The target was a MarR family transcriptional regulator: MTANQPTGPQSGAPAEGPIRDQLRNLTRRQQRFERYLGRQMHVDPAGLAVMDRLVSAGSATPSELARELSTSTAAMTLVIDRLADGGHVSRQPHPSDRRKVLVTPAQQWEEAAFAHVEPLVAGIGEITESMTPEEQATVAAFLERAVAVYDRATKV

The starting antibody Fv, with its heavy chain (HC) and light chain (LC) each numbered sequentially, was: VH: QVQLVQSGAEVKKPGASVKVSCKASGYYISDHVINWMRQAPGQGLEWMGWIDAWLGFKKYADKFQGRVTFTLDTSISTAYMELSRLRSDDTAVYYCARQEHKIRASGYWGQGTLVTVSS VL: DVVMTQSPLSLPVTLGQPASISCRSSQSLVNSKGDNLLHWYLQKPGQSPQLLIYKASNRFSGVPDRFSGSGSGTDFTLKISRVEAEDVGVYYCMQNDGYRGTFGQGTKLEIK

Co-folded model of the target and the binder:
Amino acid sequence: MTANQPTGPQSGAPAEGPIRDQLRNLTRRQQRFERYLGRQMHVDPAGLAVMDRLVSAGSATPSELARELSTSTAAMTLVIDRLADGGHVSRQPHPSDRRKVLVTPAQQWEEAAFAHVEPLVAGIGEITESMTPEEQATVAAFLERAVAVYDRATKV
Amino acid sequence: QVQLVQSGAEVKKPGASVKVSCKASGYYISDHVINWMRQAPGQGLEWMGWIDAWLGFKKYADKFQGRVTFTLDTSISTAYMELSRLRSDDTAVYYCARQEHKIRASGYWGQGTLVTVSS
Amino acid sequence: DVVMTQSPLSLPVTLGQPASISCRSSQSLVNSKGDNLLHWYLQKPGQSPQLLIYKASNRFSGVPDRFSGSGSGTDFTLKISRVEAEDVGVYYCMQNDGYRGTFGQGTKLEIK
């Protein structure tokens, strides 16, 4: 007598529940990936946040970085010093005010980091390409509204 | 239908800069890497580099490093290539192209932008 | 830097006859997954380049089956089994591992 076959809801129900459960799963996976990337690139979480900002939006002054990443200028200076000591950034003269400096990402850092990030870029791209325009619009609209909820909750 | 439409031809003097635009339609520009190439008159194709349109990672070919900048405006689905300190040997047709997932080749190309550098 | 060398650089062919173009790389183009990251493009007169063959041997969408690619490592070949008038143009091999790219010099195919 073989009694090892399950019956009932397990066979017909999704393994993961409604949209909120999937958002939590995605958030946890993103956090896991960030820790992985930080280990591979030898940067701590604060350093990775700076590098992400520099890659996505370009070079910035230390005070711009402190403001945008919601930390003190003193704390940001320490993060930038560690990144510079690691060779991940350099300080360049500001083009319009020689008394200011721009923090600039090292090109070799960007190339090496993208080798780890590219599978996510390609994988998400394949998912979105498999969706109809209507499906993409629905998902994009939901995510935009969810982002607005987060912004209101953090008074942004 | 995937389309990449580039800005029109330009004439520049040596030492100037040029900024070529590449407007994507038929897909979301942030989903793919954009490669940039050029072709001097009567010459072969030359790879200039790429930009990841989602996260902003970029690579410039060593020959152009320090003179070329790739940027994006995803709100209008447009990639840009700016080349500074132009020389007469920068006269070429400049192309943008979309890199296809998994196959790592450029499947869709812009029509090209002629940039002429002359005194 | 990877150097890509094509031969011949000029290829006159009689209509209906086969053609063969060679591409050699200064380094192996095999990635960790075993793929040969070598691609072939055709630039017809007055047109933008178009992708023909990706990863050494795979035809891109819409490419006629008279085009085929072969080879691995450092030596690659593009073959046209029966050249047609519309095949006139310049053929480029290119290595592209997604991070760096290099084109060969091009092979100009002409009808005799």

All structures and effects on binding came from a computational model's assessment of the interface, and none was measured.

The first design, HC F57L/R104I, was predicted to bind far worse than the starting Fv, which remained the template. In CDR-H2, HC F57 had rested against target V55, E110, A113, F114 and V117, while HC R104 in CDR-H3 had formed a salt bridge with target E118. The mutations removed both a broad ring and a complementary charge. The variant could not be placed reliably on the target, and either loss could have been responsible.

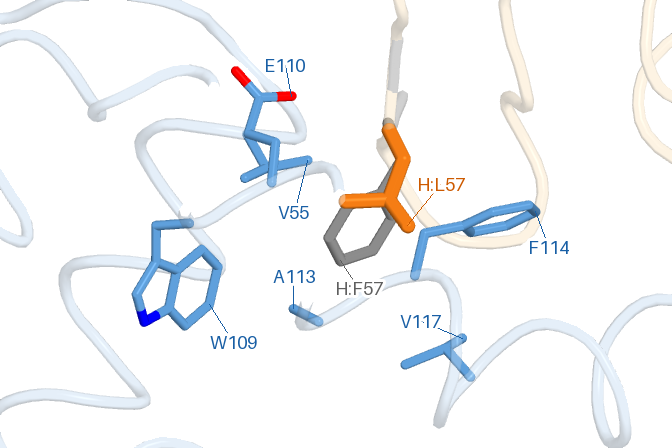
HC F57L is overlaid on the earlier design's pose, with the old side chain gray, the new one orange, and target V55, W109, E110, A113, F114 and V117 blue. The close-ups each come from a single predicted structure, whose polar contacts are dashed; the text counts only contacts that most of the models share.

HC D31R, in CDR-H1, ranked far worse than the template. The aspartate had lain against target G125 and hydrogen-bonded to target T128. A long, positive arginine may have fitted poorly so close to the helix, although no dependable binding mode emerged to confirm this.

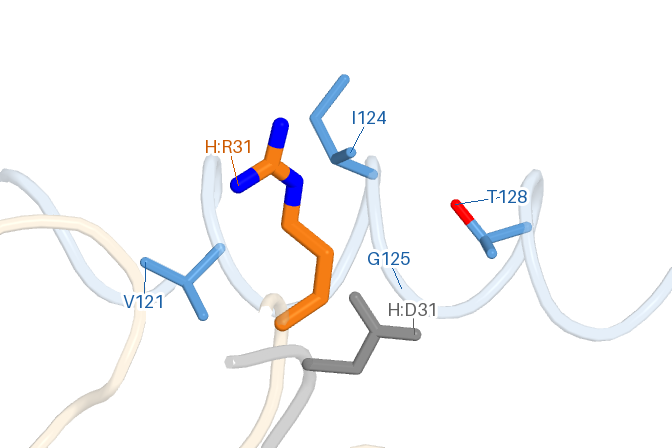
HC D31R is shown with target V121, I124, G125 and T128.

The CDR-H2 mutation HC K58L was predicted to be neutral and was not kept. The backbone hydrogen bond from HC K58 to target E110 disappeared, and leucine only grazed target Q107 and E110. New packing of HC L55 on target V121 and LC Y99 on target E111 may have offset the loss.

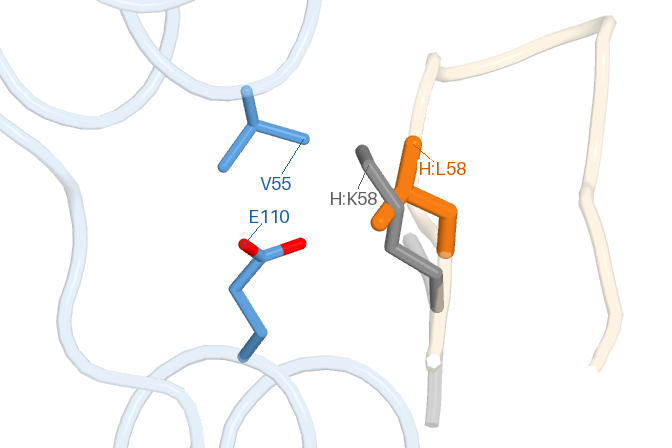
HC K58L is shown with target V55 and E110.

Combining HC D31L/F57V with LC Y99F was predicted to destabilize the complex. Leucine could not reproduce the aspartate's hydrogen bond to target T128, and valine offered much less surface than HC F57. In CDR-L3, LC Y99, which had leaned on target F114 and A115, lost its hydroxyl. The modelled arrangement was uncertain, and the effects could not be separated.

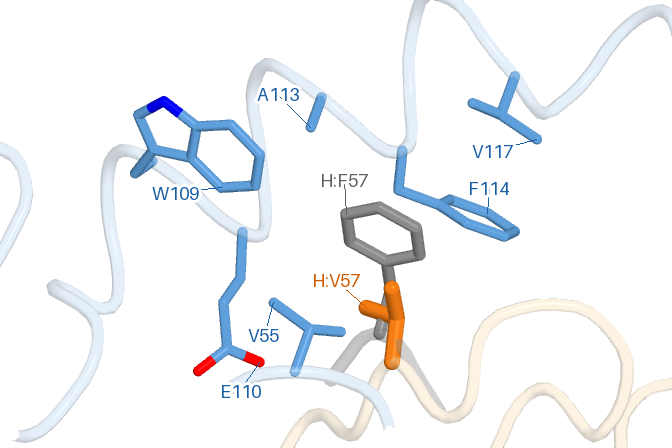
HC F57V is shown with target V55, W109, E110, A113, F114 and V117.

HC L55Y ranked about level with the template, so it was set aside. This CDR-H2 leucine had only brushed target V55, S56, V117 and V121. Tyrosine packed against target V117 and hydrogen-bonded to target Q30, while HC F57 and R104 gained packing with target W109 and E118, respectively. The contacts did not explain why the ranking stood still.

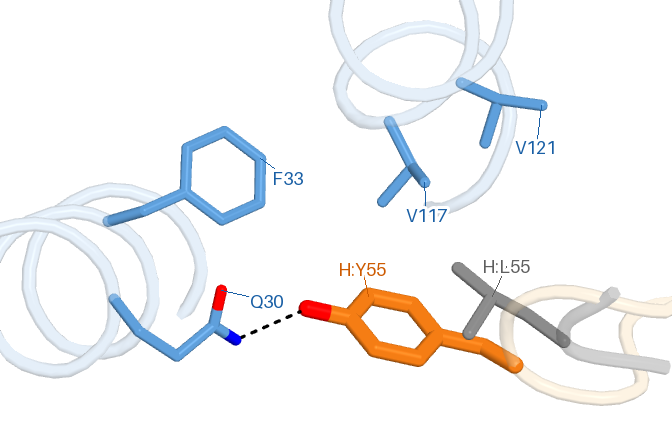
HC L55Y is shown with target Q30, F33, V117 and V121.

The design carrying HC H32Y was expected to be a weaker binder. The CDR-H1 histidine had hydrogen-bonded to target E129. Tyrosine holds its polar group farther out and may have been unable to preserve that geometry, but its placement was too uncertain to tell.

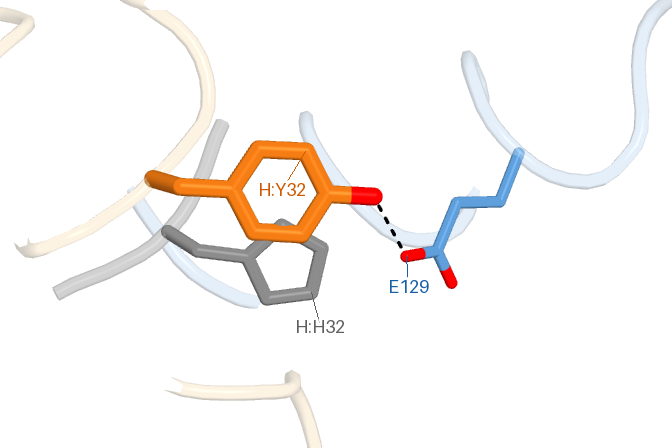
HC H32Y is shown with target E129.

HC D52E, in CDR-H2, was predicted to stabilize the complex and became the template. Aspartate had contacted target F114, whereas glutamate lay against target V121. Since the charge was unchanged, the extra methylene probably helped through reach or fit. The gain came despite losing the hydrogen bonds from HC H32 to target E129 and from the HC K58 backbone to target E110. HC H101 also lost its packing on target A122, and HC E100 came near the like-charged target E129.

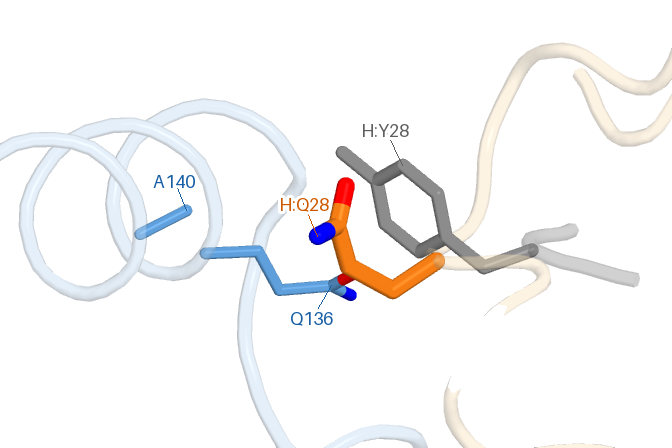
HC Y28Q is shown with target Q136 and A140.



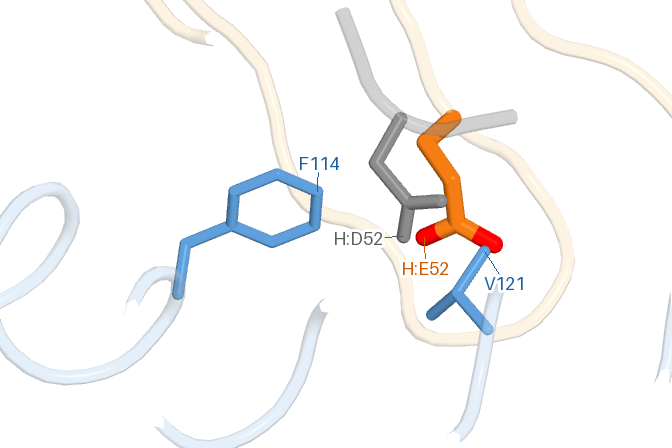
HC D52E is shown with target F114 and V121.

One design had preceded that change of template. Built on the starting Fv, HC Y28Q/R98K/R104N ranked far worse than it. HC Y28 in CDR-H1 had packed against target Q136, and the CDR-H3 arginines HC R98 and R104 had paired with target E129 and E118. Losing the ring, shortening one cation or removing the other could each have mattered, but no reliable complex was obtained.

On the HC D52E template, HC S30T/L55Y/H101Y was predicted to bind about equally well and was not carried forward. HC position 30 stayed clear of the target, and HC Y55 settled against target V117 and V121. In CDR-H3, HC Y101 kept the histidine's contacts with target G125 and E129 and extended to target V121 and A122. HC H32 and the backbones of HC Y101 and K102 also gained hydrogen bonds to target E129. Again, a richer set of contacts did not improve the ranking.

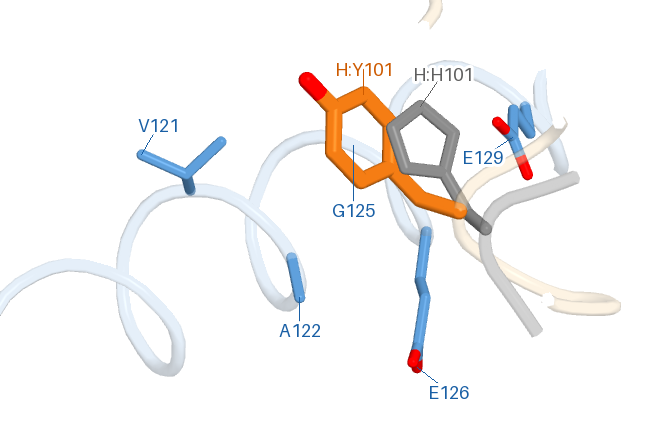
HC H101Y is shown with target V121, A122, G125, E126 and E129.

HC E52G/H101S with LC R100T was predicted to be strongly deleterious. Glycine gave up the packing on target V121, and threonine in CDR-L3 abolished the salt bridge from LC R100 to target E111. HC S101 still touched target G125 and hydrogen-bonded to target E129. The lost packing and ion pair were plausible causes, though neither was tested alone.

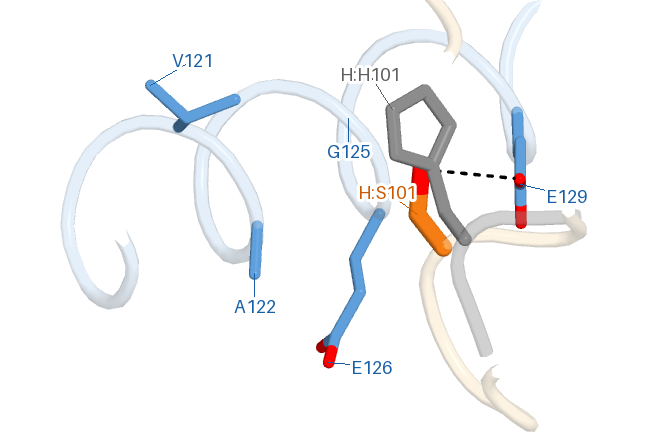
HC H101S is shown with target V121, A122, G125, E126 and E129.

HC D31N/K59R with LC G98D ranked better and became the new template. In CDR-H2, HC R59 retained the lysine's salt bridge to target E111, while adding packing and a hydrogen bond to that residue's backbone, as a broad guanidinium group can. HC N31 touched the target only lightly, and LC D98 lost the glycine's faint contact with target F114. The hydrogen bonds from HC H32 to target E129 and HC K58 to target E110 returned. Arginine offered the most visible explanation, but the credit belonged to the set.

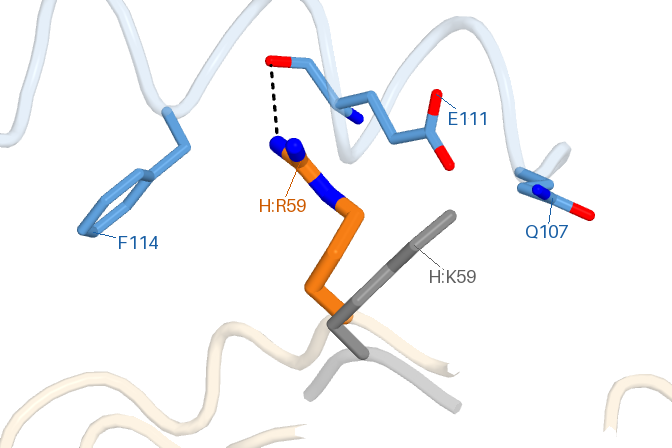
HC K59R is shown with target Q107, E111 and F114.

HC N31I was predicted to bind worse than this template. Asparagine had skimmed target G125, T128 and Q136, whereas isoleucine packed against target T128. HC Y28 and W54 also gained packing with target Q136 and L120, respectively. Together with the earlier arginine and leucine designs, this suggested that a small polar residue suited the position better than added bulk.

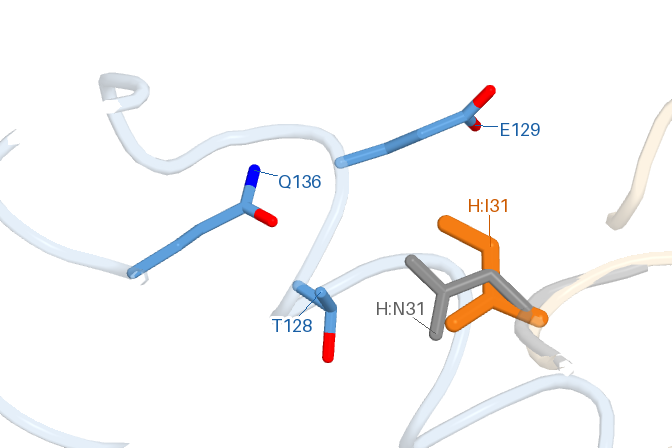
HC N31I is shown with target T128, E129 and Q136.

With HC K58R/R59Q, the Fv was expected to be a weaker binder. HC K58 had hydrogen-bonded to the backbone of target V55 and, through its own backbone, to target E110; arginine made only glancing contacts there. HC Q59, lacking a charge, hardly reached target E111, and the salt bridge between HC R98 and target E129 also vanished. A looser hold on these glutamates was a likely cause.

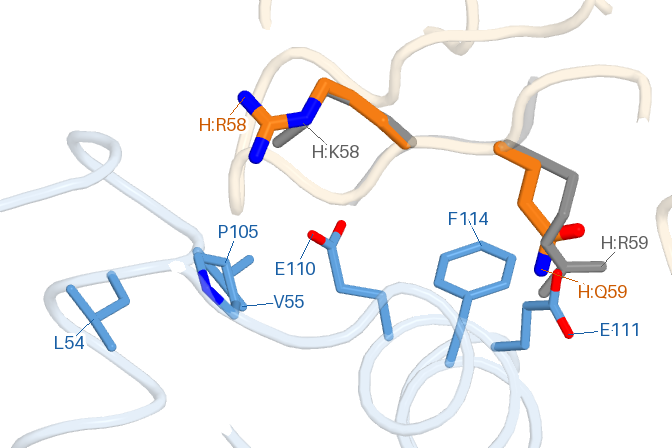
HC K58R/R59Q is shown with target L54, V55, P105, E110, E111 and F114.

HC W50H/K58N with LC Y99V was predicted to destabilize the complex severely. HC W50 in CDR-H2 and LC Y99 had both pressed against target F114, with the tyrosine also covering target A115 and E118. Neither smaller replacement held a lasting contact, and HC N58 lost the lysine's hydrogen bonds. Stripping the aromatic surroundings from target F114 probably contributed.

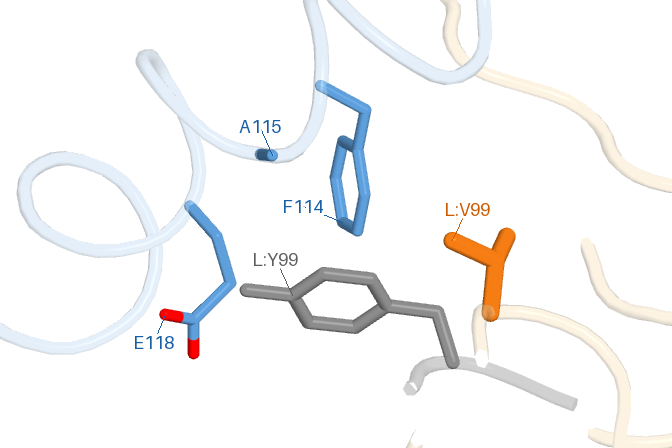
LC Y99V is shown with target F114, A115 and E118.

HC V33I with LC N31D was predicted to be beneficial and was kept. Neither position, in CDR-H1 and CDR-L1 respectively, consistently touched the target in the template or the variant. Elsewhere, HC N31 gained a hydrogen bond to target Q136, and the HC H101 and K102 backbones bonded to target E129. HC R98 lost its salt bridge to target E129, and LC Y99 its packing on target A115. The loops may have shifted, but direct contacts did not explain the gain.

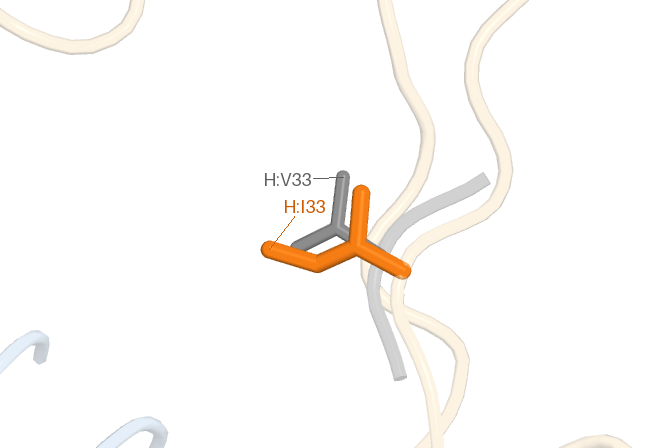
HC V33I is shown, with no target residue near enough to be drawn.

That design was the best overall and ranked far better than the start, carrying HC D31N/V33I/D52E/K59R and LC N31D/G98D: VH: QVQLVQSGAEVKKPGASVKVSCKASGYYISNHIINWMRQAPGQGLEWMGWIEAWLGFKRYADKFQGRVTFTLDTSISTAYMELSRLRSDDTAVYYCARQEHKIRASGYWGQGTLVTVSS VL: DVVMTQSPLSLPVTLGQPASISCRSSQSLVDSKGDNLLHWYLQKPGQSPQLLIYKASNRFSGVPDRFSGSGSGTDFTLKISRVEAEDVGVYYCMQNDDYRGTFGQGTKLEIK

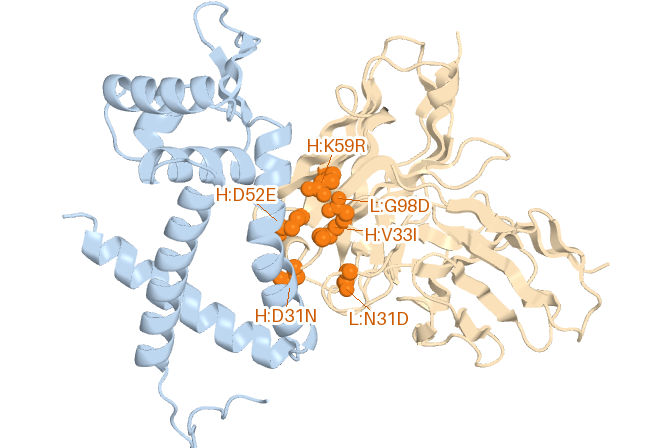
The whole final complex is shown with the target pale blue, the binder pale orange and the side chains that differ from the start as orange spheres.

The predictions favored large aromatic side chains over the target's hydrophobic helical surface. In the confidently modelled final interface, HC W50, HC F57 and LC Y99 gathered around target F114, while HC W54 covered target V121 and I124. Glutamate at HC 52, reaching target V121, was the only improvement isolated by a single mutation.

Around that core, they favored positive residues at HC 59 and LC 100 facing target E111, with HC K58 beside target E110, although leucine was tolerated there. They also favored a small polar residue at HC 31 and histidine at HC 32, which joined the CDR-H3 backbone in bonding to target E129. Designs that shrank the core aromatics, removed the charges facing target E111, or put long or hydrophobic residues at HC 31 ranked worse, often alongside other mutations. Extra tyrosines at HC 55 and 101 added contacts without a predicted benefit.